# Edits to a minibinder against a Paenibacillus nucleotidyltransferase family protein

The target was a nucleotidyltransferase family protein from Paenibacillus, or possibly one domain of it, and the binder was an 83-residue helical minibinder.

Target sequence: MITCAHQVGKWSFHEAEQRILTWIAEDEIRMSELQAVRELNLPDWCIGAGYVRNLVWDKLHRYAEPTPLNDVDVVYYDPLCTQESMEKLYEQALQAKLPYRKWSFKNQARMHMLNGNEPFVSTADAMMHWPELMTAVGVRMEPDGALTFICPWGEQALQDLMAMHIRQSPKFKDRVYYEARVRNKGWQVTWPYVRMK

Starting binder: DIIKEFIKRLAEHLDPEESREYMKRVRELMRDNAGQDISDADMETELVSAFQQIRRARANNQNDDDDYSDDSDRRRRRRRRRR

The site on the target comprised a helical face bearing M86, L89, Y90, Q92, A93, A96 and K97, a neighbouring stretch from A36 to P43, and a loop carrying D78, L80, C81 and Q83. The binder met it with helices 1 and 3.

Nothing was measured: every structure and every effect on binding came from a model. Each mutant was built on, and compared with, the best design so far, called the incumbent. Edits always refer to the binder.

1. E44M+V48A was predicted to bind far more tightly than the starting design. In helix 3, E44 had hydrogen-bonded to target Q92 and lain against A93; methionine gave up the bond and rested on both. V48 had touched target L40 and Y90, whereas alanine kept only Y90. Removing a charge from a largely nonpolar surface may have helped, as may the smaller side chain, but the effects were not separated. This mutant became the incumbent.

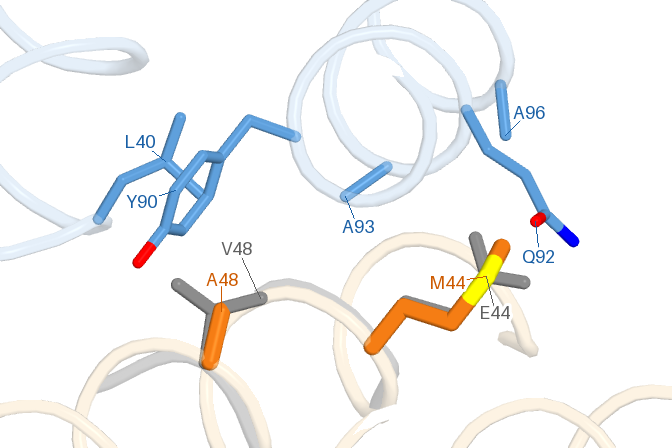
E44M+V48A near target L40, Y90, Q92 and A93, with old side chains in gray, new ones in orange and target residues in blue. Dashes in these pictures mark polar contacts in a single prediction; a bond that most other predictions lack is treated as absent in the text.

2. A48L+Q52H was expected to be a much weaker binder. Leucine met target Y90, as alanine had. Histidine preserved the glutamine's contact with target N41 and its hydrogen bond to Y90, and also pressed against L42 and Y90. Since no partner was lost, the contacts did not explain the decline, though two bulkier residues a helical turn apart may have crowded Y90.

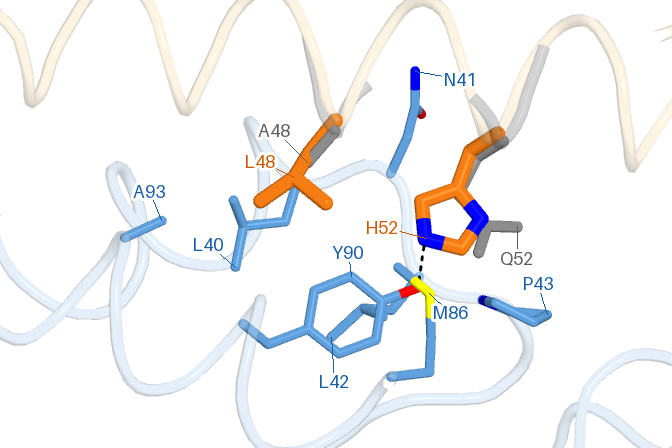
A48L+Q52H near target L40, N41, L42 and Y90.

3. F51Y left predicted binding about the same, and the incumbent stayed. Either ring, projecting from helix 3, lay against target M86. The added hydroxyl found no hydrogen-bond partner on the target and seemed merely tolerated.

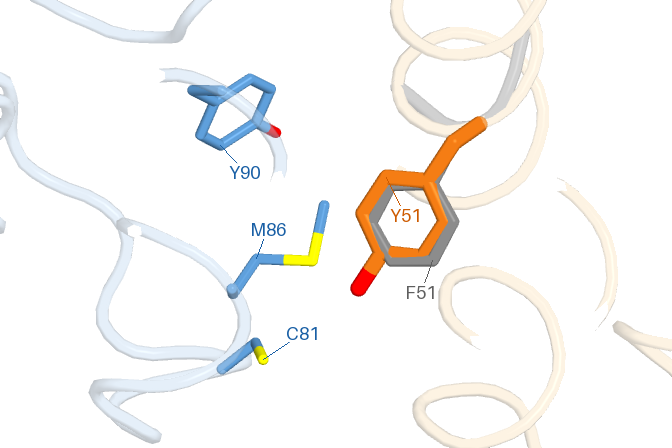
F51Y near target C81, M86 and Y90.

4. T45W was predicted to destabilize the complex severely. Threonine, in helix 3, had rested on target E39 and L40. Tryptophan also reached A36, A93, L94 and K97 and hydrogen-bonded to E39, but the binder shifted. Binder A41, M44 and A48 lost their respective contacts with target K97, A93 and Y90. The large ring probably gained its own contacts by levering its neighbours away.

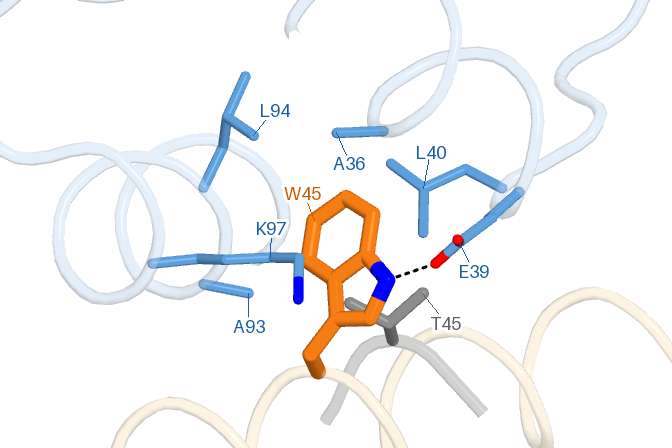
T45W among target A36, E39, L40, A93, L94 and K97.

5. A41L+S49T+Q53S was far less likely to bind, by the model. In the incumbent's helix 3, A41 sat against target A96 and K97, while S49 and Q53 only grazed the region around target N41. The mutant could not be placed reliably, so its contacts were unknown. Leucine in the alanine's close quarters was a plausible, unproven cause.

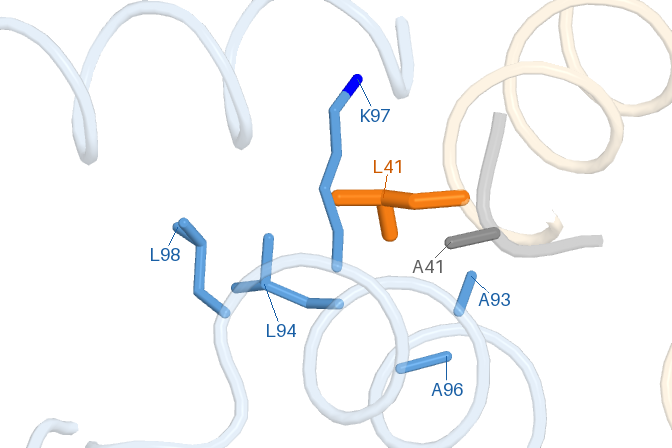
A41L, laid onto the incumbent's pose, near target A93, A96 and K97.

6. A41F+R55Y+R56N was predicted to weaken binding greatly. It too gave no dependable pose. The edits put a ring where alanine had met target A96 and K97, and removed the arginines that hydrogen-bonded to the backbones of target L80 (from R55) and N41 (from R56). Both crowding and lost polar anchors could have contributed.

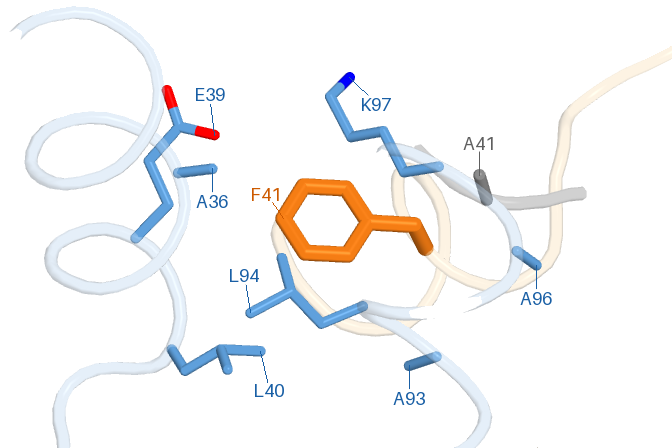
A41F near target L40, A93, A96 and K97.

7. For R9Y+Q52R+A59R, the model predicted much weaker binding. R9, in helix 1, had leaned on target L89; Q52 had hydrogen-bonded to Y90; and A59 had only brushed L80. The mutant's position was too uncertain to reveal new contacts. A long, charged arginine may have fitted poorly between target N41 and Y90, but no edit could be singled out.

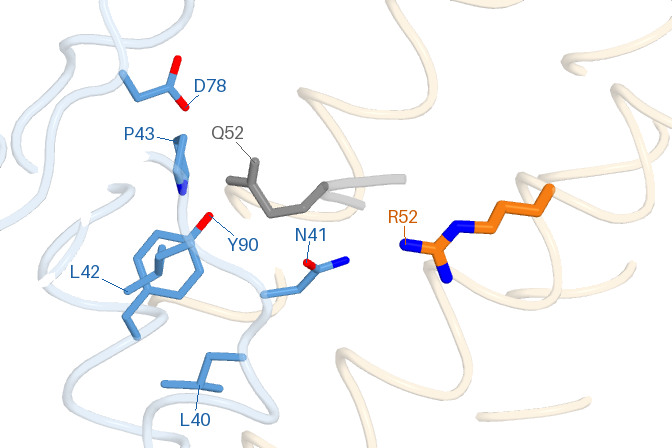
Q52R, laid onto the incumbent's pose, near target N41, D78 and Y90.

8. H13N was expected to be a weaker binder. The helix 1 histidine had nestled against target C81, Q83 and M86 and hydrogen-bonded to Q83 and S85. Asparagine retained only the contacts with C81 and M86, and the pose moved. Although polar, the smaller amide apparently could not replace a ring that supplied both surface and well-placed hydrogen bonds.

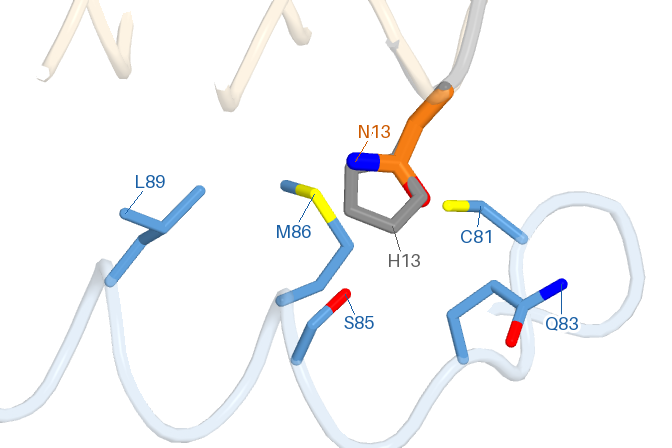
H13N near target C81, Q83, S85 and M86.

9. L10I+H13Y+T45V was predicted to bind more weakly. Leucine had rested firmly on target M86 and L89, which isoleucine scarcely reached. Tyrosine kept the histidine's packing and its bond to target S85, but not the bond to Q83. Valine touched target E39 and L40, as threonine had. The visible losses were thus in helix 1, although their shares of the decline were unknown.

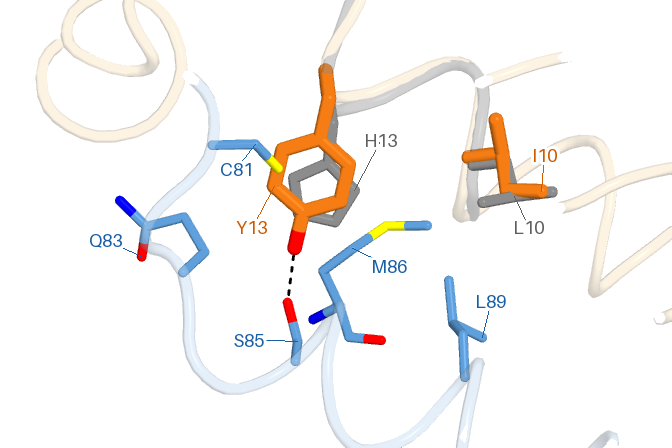
L10I and H13Y near target Q83, S85, M86 and L89.

10. F6W+R9S was predicted to destabilize the complex markedly. In helix 1, F6 had covered target L89 and Q92. Tryptophan extended to A93 as well, while binder M44 lost its contact with Q92. Serine still touched target L89, as arginine had. The larger ring may have intruded on the methionine, though the pair of edits left this open.

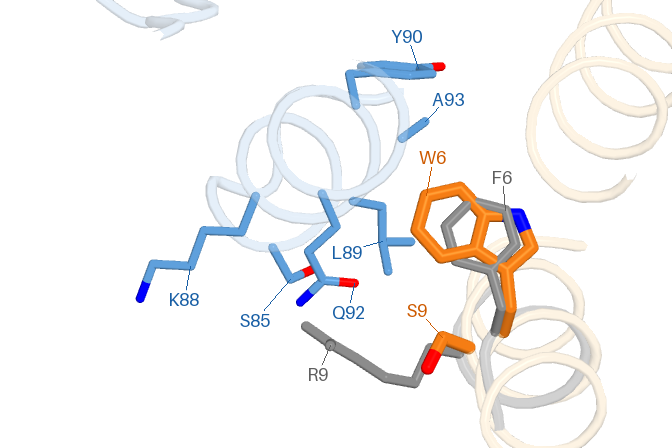
F6W+R9S near target L89, Q92 and A93.

11. A48L alone was less likely to bind, by the model. Leucine added target L40 and L89 to the alanine's contact with Y90, but the binder moved out of its previous pose. Position 48 appeared to favor a small side chain that let helix 3 sit close. The decline was milder than in mutant 2, suggesting that Q52H had added a cost there.

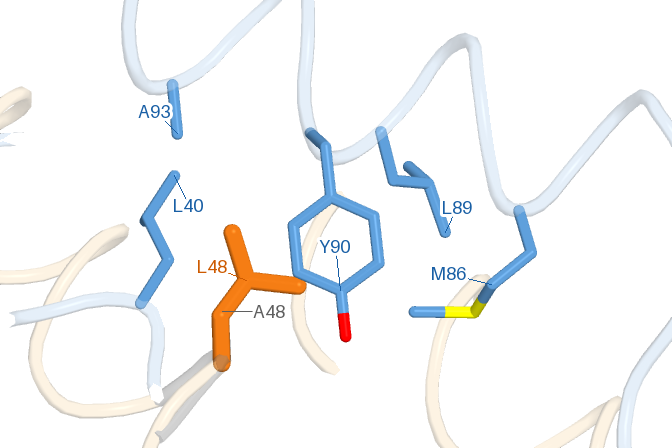
A48L near target L40, L89 and Y90.

12. R9Q made no appreciable difference to predicted binding and was not retained. Glutamine lay against target L89 just as arginine had. That contact presumably needed only the hydrocarbon part of the side chain, leaving the charge dispensable.

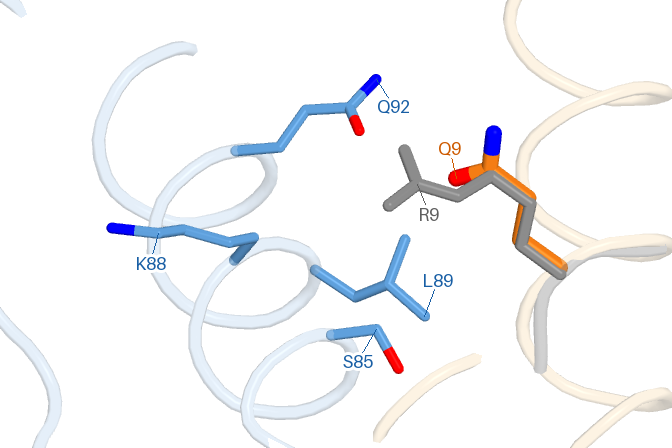
R9Q near target S85, K88, L89 and Q92.

13. F6W alone was expected to be a far weaker binder. Where phenylalanine had sat on target L89 and Q92, tryptophan left the model without a trustworthy arrangement of the complex. This edit was therefore sufficient for a loss as large as that of mutant 10, probably because the double ring was too big for the space.

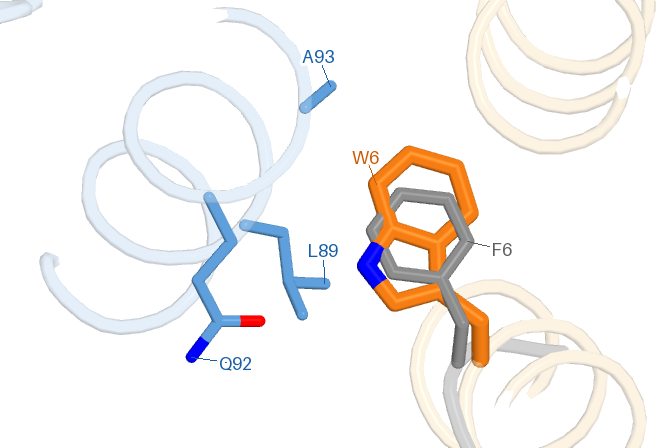
F6W near target L89, Q92 and A93.

14. T45I was predicted to strengthen binding. Isoleucine kept the threonine's contacts with target E39 and L40 and reached K97, while binder S49 gained a hydrogen bond to the E39 backbone. Longer than threonine or valine but much smaller than tryptophan, it seemed to fill the space without displacing its neighbours. The mutant became the incumbent.

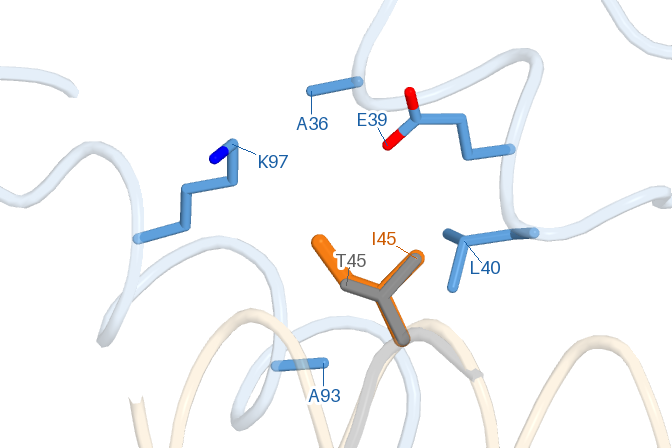
T45I near target E39, L40 and K97.

15. With D73V, predicted binding was essentially unchanged, and the incumbent stood. Neither aspartate nor valine at this helix 4 position made lasting contact with the target, which probably explained why even the loss of a charge mattered so little.

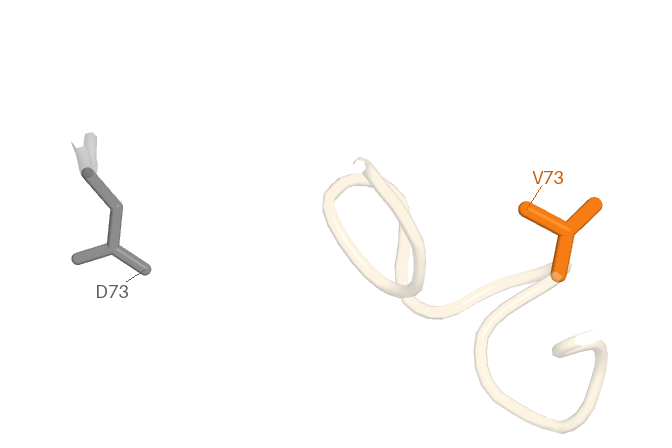
D73V, with the old binder laid onto the new pose and no target residue close enough to draw.

16. I2V+F6H+R55V was predicted to bind much more weakly. I2 had only skimmed target Q92, but F6 had covered L89 and Q92, and R55 had touched L80 and bonded to its backbone. No reliable pose emerged. Placing a more polar ring against target L89 was a reasonable suspect, although the other edits could not be excluded.

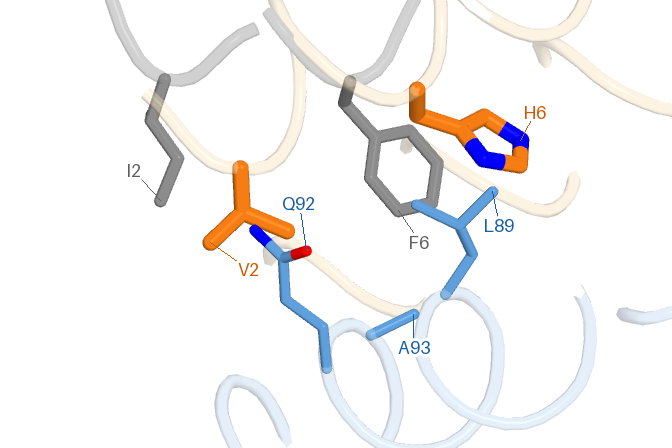
I2V and F6H, laid onto the incumbent's pose, near target L89, Q92 and A93.

17. R9Q+Q52N+R55I was predicted to stabilize the complex. Q9 kept the contact with target L89 but lost the arginine's hydrogen bond to Q92. The shorter N52 held on to target N41 and Y90 and added a hydrogen bond to the L40 backbone. I55 traded the arginine's bond to the target L80 backbone for nonpolar contact with both L80 and C81. Nearby, binder S49, F51 and R56 gained contacts with target L40, C81 and P43, respectively, though R56 lost its bond to the N41 backbone. Because R9Q had been neutral earlier, the gain probably came from one or both helix 3 edits. All three were kept.

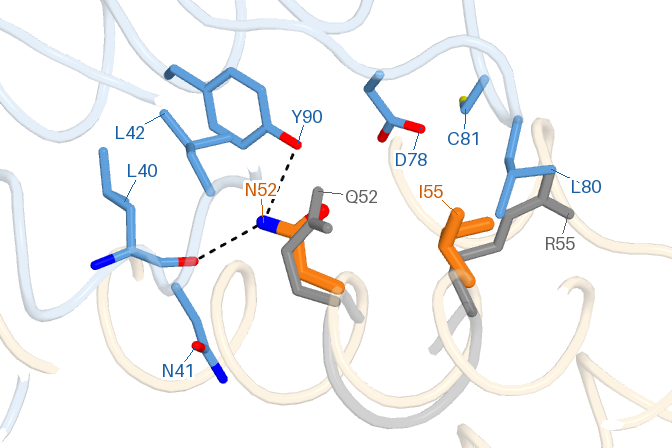
Q52N and R55I near target L40, N41, L80, C81 and Y90.

Mutant 17 was the best design overall, carrying R9Q+E44M+T45I+V48A+Q52N+R55I. Its interface was modelled with confidence, and it was predicted to bind far more tightly than the starting design.

Final binder: DIIKEFIKQLAEHLDPEESREYMKRVRELMRDNAGQDISDADMMIELASAFNQIIRARANNQNDDDDYSDDSDRRRRRRRRRR

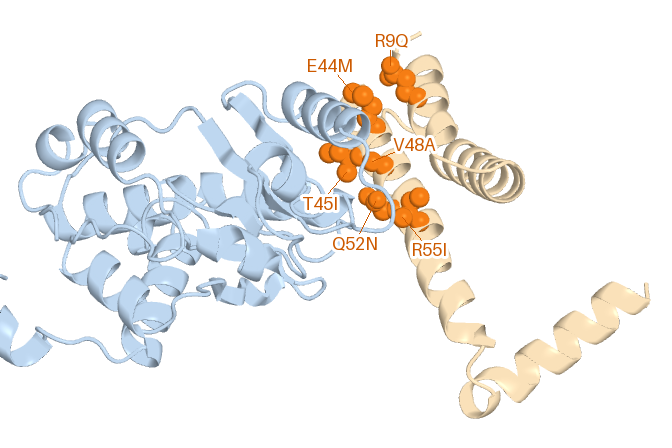
The final complex, with the target in pale blue, the binder in pale orange and side chains that differ from the start as orange spheres.

The predictions favored a nonpolar centre of closely matched side chains, bordered by polar contacts. In helix 1, this meant F6 and L10 over target L89 and its neighbours, and H13 hydrogen-bonding beside the loop at S85. Position 9 accepted arginine or glutamine.

In helix 3, the favored design had medium-sized nonpolar residues at 44, 45 and 55, facing target A93, L40 and L80, and small alanines at 41 and 48, facing A96 and Y90. Either phenylalanine or tyrosine at 51 served against target M86. A short amide at 52 linked target Y90 to the L40 backbone, while binder D42 and R56 formed salt bridges with target K97 and D78. Of these choices, those at 41, 42, 44, 52, 55 and 56 were never tested singly.

The predictions argued against tryptophan at 6 or 45, leucine at 48 and asparagine at 13, and less certainly against larger residues at 41 or 52. Added bulk often touched more of this target yet weakened predicted binding, apparently because it disturbed the seating of the surrounding residues.